The binder covered a mostly helical patch of a DUF6434 domain-containing protein, where a tryptophan and other nonpolar side chains lay among several arginines and a few acidic residues. It was a nanobody (VHH), and it met this surface with its three CDR loops and part of its framework.

Target sequence: MAFDWHGGTITRDTPIGSDYRSTQNVRRFMCEQCGAGFRFDRPFMAWIRSGAPRTMGEVVDEWKRLNGETGASALP

Starting nanobody: QVQLVESGGGLVQAGGSLRLSCTASGYTSGIDLTAWYRQAPGKERELVAAILSNGYTHYADSVKGRFTISRDNTKNTVSLQMDSLKPEDTAVYYCNAKVGYDYSDDFYDFWGQGTQVTVSS

All structures and outcomes here were computed, with each verdict resting on a modelled interface and not on an experiment. Residues are numbered sequentially along each chain, without an antibody scheme. Every substitution was made in the nanobody, and each candidate was compared with the parent, the best design up to that point.

## Candidate 1: N54D

N54, in CDR2, had no steady contact with the target. The predicted effect of making it an aspartate was strongly negative. The candidate could not be placed reliably on the target. Since the two side chains are nearly the same shape, the added charge was the likely cause, though the contacts did not explain why.

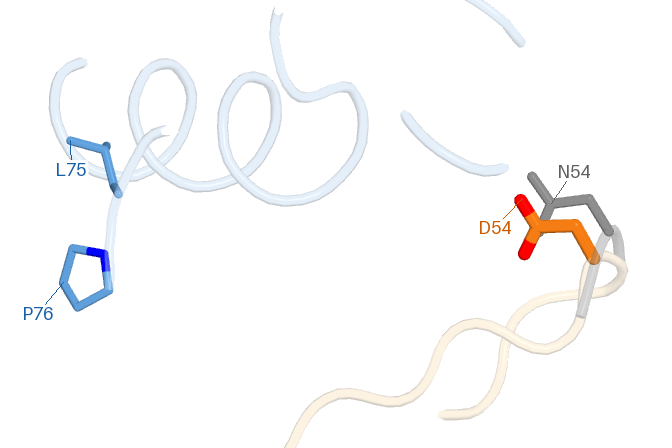
N54D near target L75 and P76, with the old side chain in gray, the new one in orange and target residues in blue. These views use one predicted model apiece and draw its polar contacts as dashes; the text goes by what most predictions agree on, which may be fewer bonds.

## Candidate 2: K98R+D106H+F107L

In CDR3, K98 lay against target A46 and S50, D106 formed salt bridges with target R21 and R49, and F107 rested on target R42, M45, A46 and R49. The calculation heavily disfavored the combination, and no dependable binding pose emerged. Losing an acid beside arginines and losing a broad aromatic ring were both plausible costs, but they could not be separated.

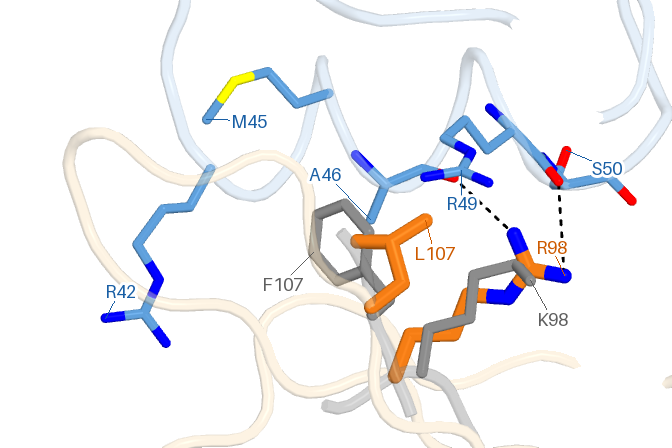
F107L and K98R with target R42, M45, A46, R49 and S50.

## Candidate 3: H58M

H58, in CDR2, touched target W47 and A52. The methionine variant was expected to be a weaker binder. Its placement was uncertain, but a flexible chain may have suited the tryptophan's surroundings less well than a flat, polar ring.

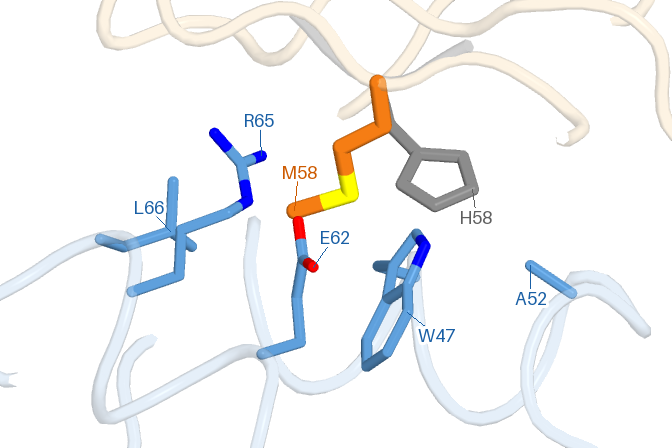
H58M with target W47, A52, E62, R65 and L66.

## Candidate 4: L33T+S53M

L33 of CDR1 covered target A46 and W47, while S53 of CDR2 only grazed target P43. This pair had a large negative predicted effect and left the complex poorly defined. Threonine may have offered too little nonpolar surface, or methionine may have been too bulky for its site.

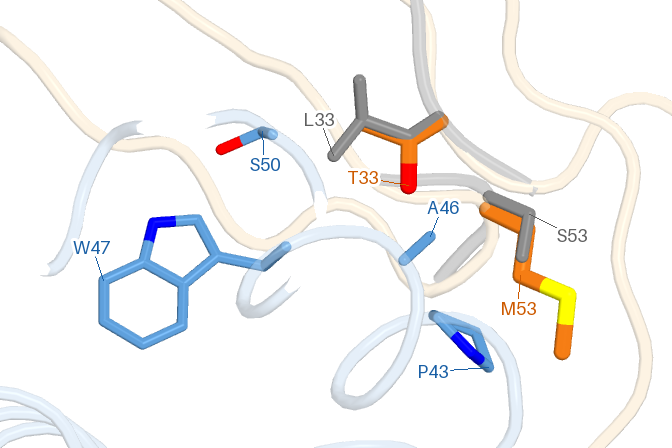
L33T+S53M laid onto the parent's pose, beside target P43, A46, W47 and S50.

## Candidate 5: K98M+D102G

Both sites were in CDR3, where K98 contacted target A46 and S50 and D102 brushed target R42. The predicted effect was neutral, and the parent was kept.

M98 retained the lysine's contacts and added target R49, while the G102 backbone hydrogen-bonded to target R42. Elsewhere, binder D105 gained contact with target M45, but binder Y56 lost its hold on target E62 and its hydrogen bond to target R65. These changes may have cancelled out. The charge at position 98 appeared dispensable, at least alongside D102G.

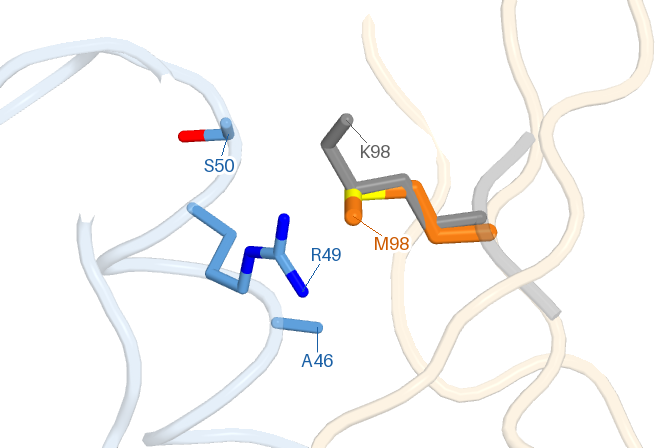
K98M with target A46, R49 and S50.

## Candidate 6: K98L

The same lysine, next to target A46 and S50, was now changed alone. Leucine was disfavored by the calculation and gave no reliable pose. Lysine and methionine are both long and unbranched, so branching may have fitted poorly here, although the accompanying D102G clouded the comparison with methionine.

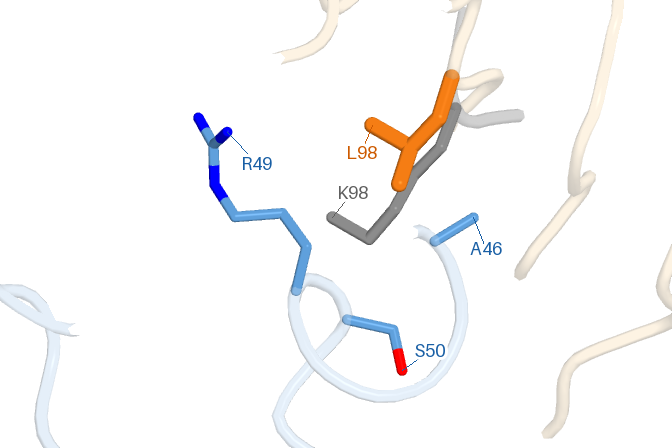
K98L with target A46, R49 and S50.

## Candidate 7: L52I

Binder L52, in CDR2, sat against target P43 and W47. For isoleucine the predicted effect was negative, and the new contacts could not be established. The two residues are the same size, which pointed to shape: a branch nearer the backbone probably fitted this site less well.

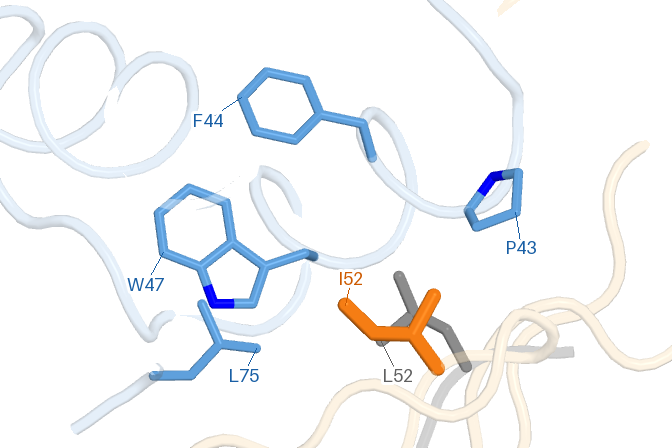
L52I with target P43, F44, W47 and L75.

## Candidate 8: S104D+D105E

In CDR3, S104 made only marginal contact with target R42. D105 lay against target R21 and S22, forming a salt bridge with the first and a hydrogen bond to the backbone of the second, while its own backbone bonded to target R49. Weaker binding was predicted for the pair, with no trustworthy pose. Extra negative charge near arginines was evidently not enough, and the longer glutamate may have upset the close geometry around position 105.

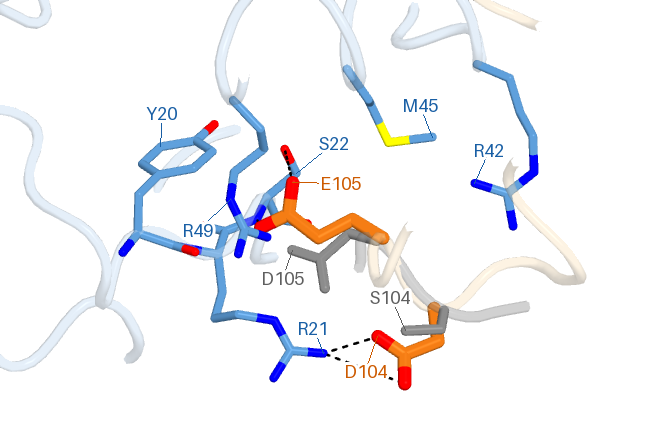
S104D+D105E with target R21, S22, R42, M45 and R49.

## Candidate 9: K98Y+Y101L

K98 met target A46 and S50, and Y101, further along CDR3, skimmed target R42. The calculation strongly disfavored this candidate and did not settle on a complex. A rigid ring at position 98 may have crowded the target helix, consistent with a preference for slender chains, but Y101L could also have contributed.

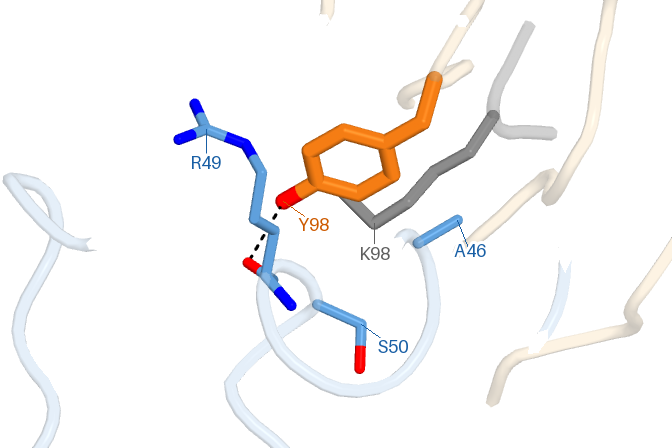
K98Y with target A46, R49 and S50.

## Candidate 10: D32F+G100E

D32 of CDR1 rested against target R42, which G100 of CDR3 touched lightly. The candidate was expected to be a much weaker binder, and its position on the target was unresolved. Enlarging both residues may have left too little room around the arginine.

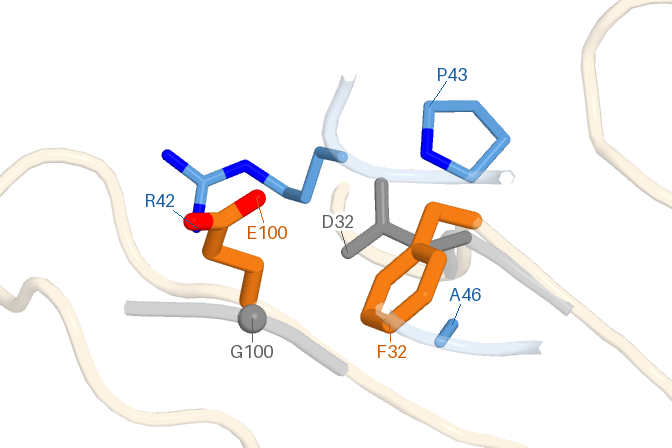
D32F+G100E laid onto the parent's pose, beside target R42, P43 and A46.

## Candidate 11: L52Y

Binder L52, which contacted target P43 and W47, became tyrosine. The predicted effect was positive, and this candidate became the parent.

Y52 kept those contacts, reached target F44 and L66, and hydrogen-bonded to target E62. The backbone of binder T57 gained a hydrogen bond to target R65, while binder Y56 lost its own bond to that residue and its interactions with target E62. Tyrosine probably suited the site because its ring spanned more of the nonpolar surface and its hydroxyl could meet the acid at the edge. Isoleucine had offered neither feature.

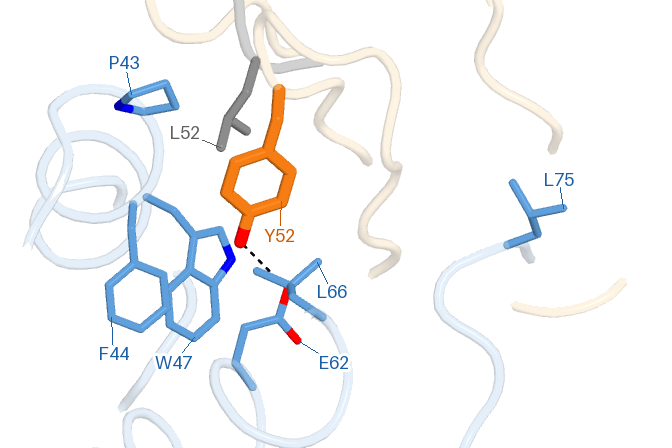
L52Y with target P43, F44, W47, E62 and L66.

## Candidate 12: G30S+T57D+Y101R

G30 of CDR1 had no persistent target contact. In the new parent, T57 of CDR2 and Y101 of CDR3 used their backbones to hydrogen-bond to target R65 and R42, respectively. The calculation favored the combination, and all three substitutions were carried forward.

S30 still lacked a steady partner, D57 kept the backbone bond, and R101 only grazed target R42. These contacts did not explain the gain. An acid near target R65 might have helped electrostatically, but no substitution could be credited alone.

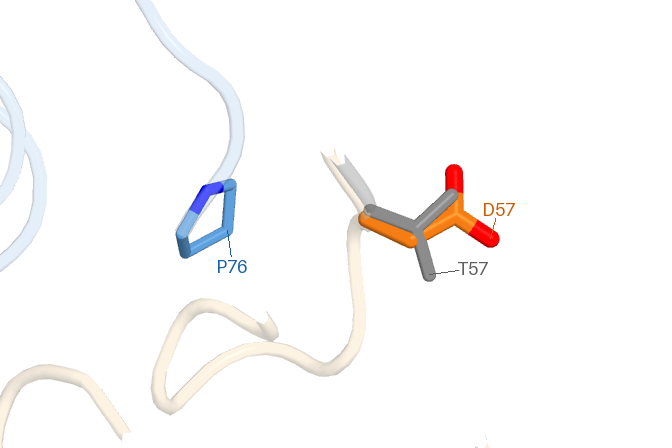
T57D with target P76.

## Candidate 13: D32A+R101D

Binder D32 lay against target R42, and binder R101 was at the fringe of the same residue. The predicted effect was large and negative.

A32 still touched the arginine and the D101 backbone hydrogen-bonded to it, so the contacts offered little explanation. One possibility was that an acid near target R42 was useful at position 32 and could not be replaced by one at 101.

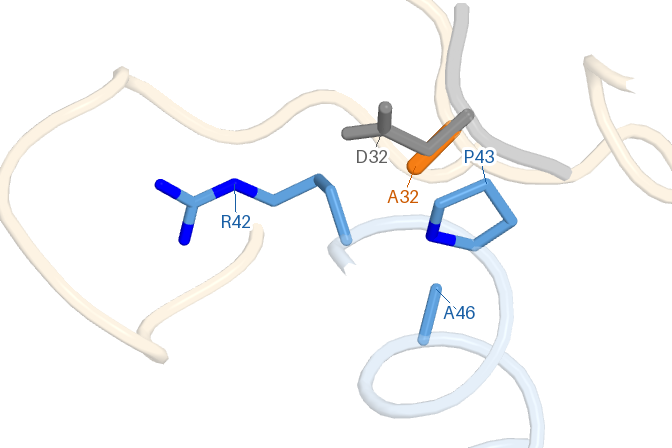
D32A with target R42, P43 and A46.

## Candidate 14: Y56G+G100K+D109N

Y56 of CDR2 now rested on target L66 and L75. In CDR3, G100 brushed target R42 and D109 had no regular target contact. Much weaker binding was predicted, and no credible pose was found. The candidate had lost a ring, gained a long basic chain and lost an acid, and this result alone could not show which mattered.

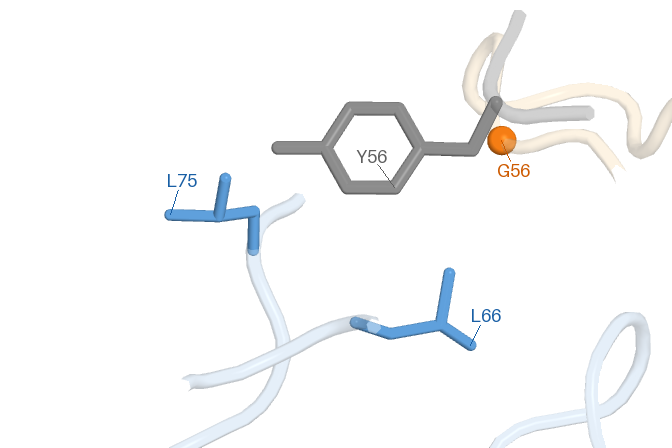
Y56G laid onto the parent's pose, beside target L66 and L75.

## Candidate 15: Y56G+G100K

The substitutions at Y56, on target L66 and L75, and at G100, near target R42, were repeated with binder D109 left intact. This candidate was expected to be a stronger binder and became the parent.

K100 lay along target R42 and M45, and its backbone hydrogen-bonded to that arginine, while G56 kept only a faint contact with target L66. Binder D32 gained a salt bridge with target R42, and binder N54 now touched target P43 and hydrogen-bonded to target D41. Binder D105 lost its salt bridge with target R21.

The lysine's hydrocarbon stem may have added useful packing, and glycine may have let CDR2 settle differently, but neither was tested alone. The comparison with candidate 14 did isolate D109N as damaging in this background, perhaps because the aspartate supported the shape of CDR3. The approach of binder N54 to target D41 also suggested charge repulsion as a reason for the earlier N54D result.

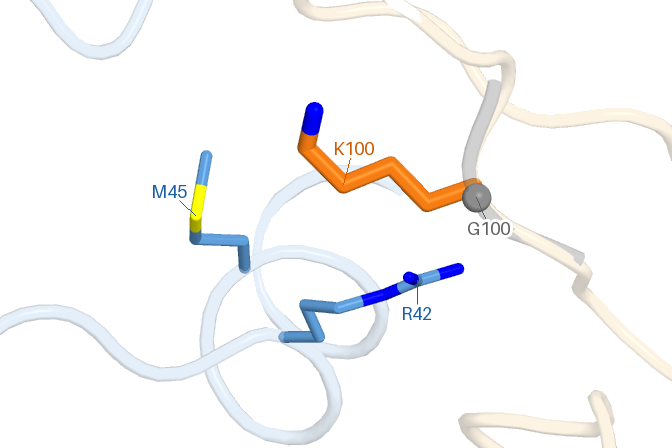
G100K with target R42 and M45.

## Candidate 16: L33I

Binder L33 was in contact with target A46 and W47. Isoleucine was sharply disfavored by the calculation, and the binding geometry became uncertain. Like the threonine in candidate 4, it branches close to the backbone, so this site probably depended on leucine's shape as well as its nonpolar character.

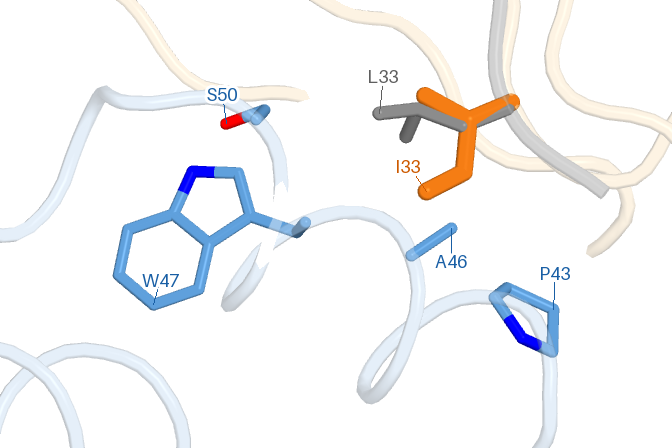
L33I laid onto the parent's pose, beside target P43, A46, W47 and S50.

## Candidate 17: H58R+V99Q+K100Q

Binder H58 now touched target W47 and E62 and hydrogen-bonded to the latter. In CDR3, V99 had no steady target partner, while K100 engaged target R42 and M45. A strongly negative effect was predicted, without a dependable pose. Loss of the histidine ring would fit the H58M result, though either glutamine could have shared the blame.

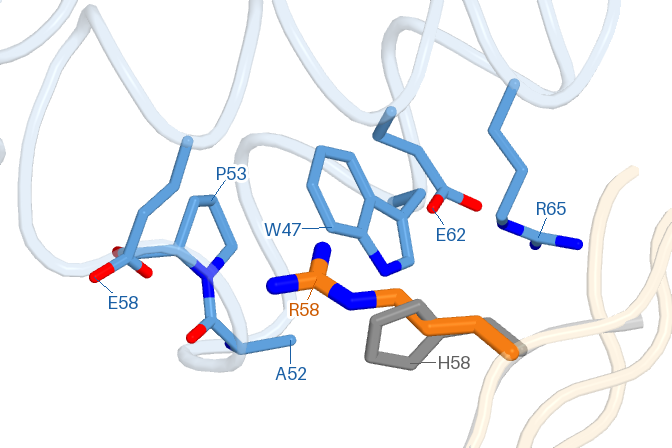
H58R laid onto the parent's pose, beside target W47, A52, E62 and R65.

## Candidate 18: S30I+V99L+F107N

Binder S30 lightly touched target R42, V99 made no lasting target contact, and F107 covered target M45, A46 and R49. The calculation disfavored this set by a wide margin and could not place it with confidence. Replacing the phenyl ring with a small polar amide seemed the likeliest cause, but that substitution was not isolated.

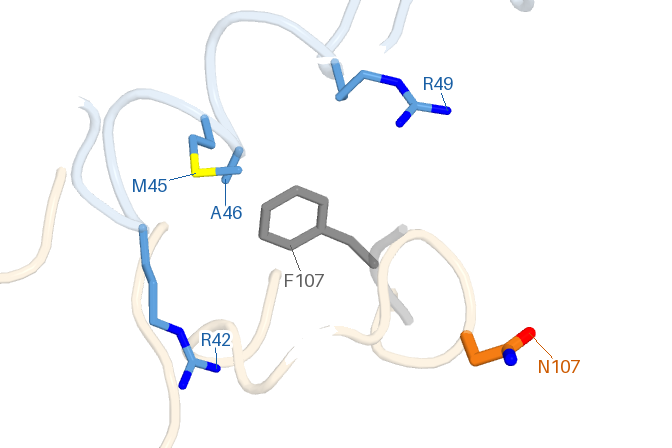
F107N laid onto the parent's pose, beside target R42, M45, A46 and R49.

## The resulting design

Candidate 15 was the best design overall, carrying G30S+L52Y+Y56G+T57D+G100K+Y101R. Its interface was modelled with confidence, and it was expected to be a much stronger binder than the starting nanobody.

Final sequence: QVQLVESGGGLVQAGGSLRLSCTASGYTSSIDLTAWYRQAPGKERELVAAIYSNGGDHYADSVKGRFTISRDNTKNTVSLQMDSLKPEDTAVYYCNAKVKRDYSDDFYDFWGQGTQVTVSS

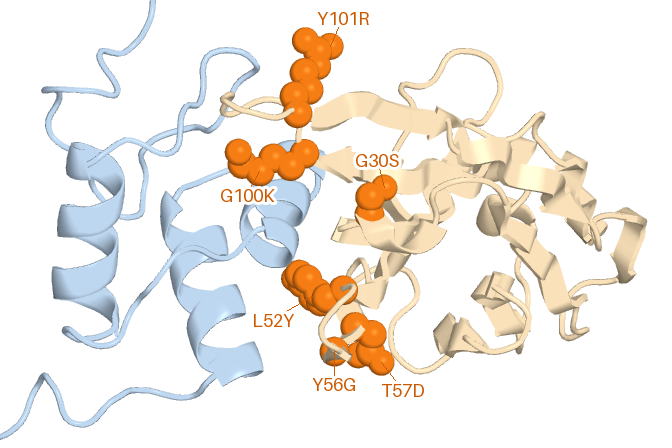
The whole final complex, with the target in pale blue, the binder in pale orange and side chains that differ from the start as orange spheres.

## What the predictions favored

The predictions favored closely fitted side chains over the target helix from R42 to S50. The clearest gain was tyrosine at binder position 52, covering target P43, F44, W47 and L66 while bonding to target E62. Binder L33 and H58 also lay on target W47, and each was preferred over its single replacement. In CDR3, the favored arrangement had long unbranched chains at 98 and 100 and an aromatic ring at 107, although the evidence for 100 and 107 came only from combined substitutions. Framework Y37 and L47 met target S50 and A52 but were never varied.

Around this core, the calculation favored polar groups in particular places: binder D32 by target R42, binder D105 by target R21 and S22, binder D106 by target R49, and a neutral binder N54 by target D41. Binder D109 was worth keeping despite having no steady target contact, whereas the ring at binder position 56 was dispensable alongside G100K.

The substitutions to avoid were isoleucine at 33 or 52, aspartate at 54, methionine at 58, leucine at 98 and asparagine at 109. Combinations that replaced binder D32, D105, D106 or F107 were also disfavored. On this surface, keeping a residue's size or chemical class was often not enough to preserve predicted binding.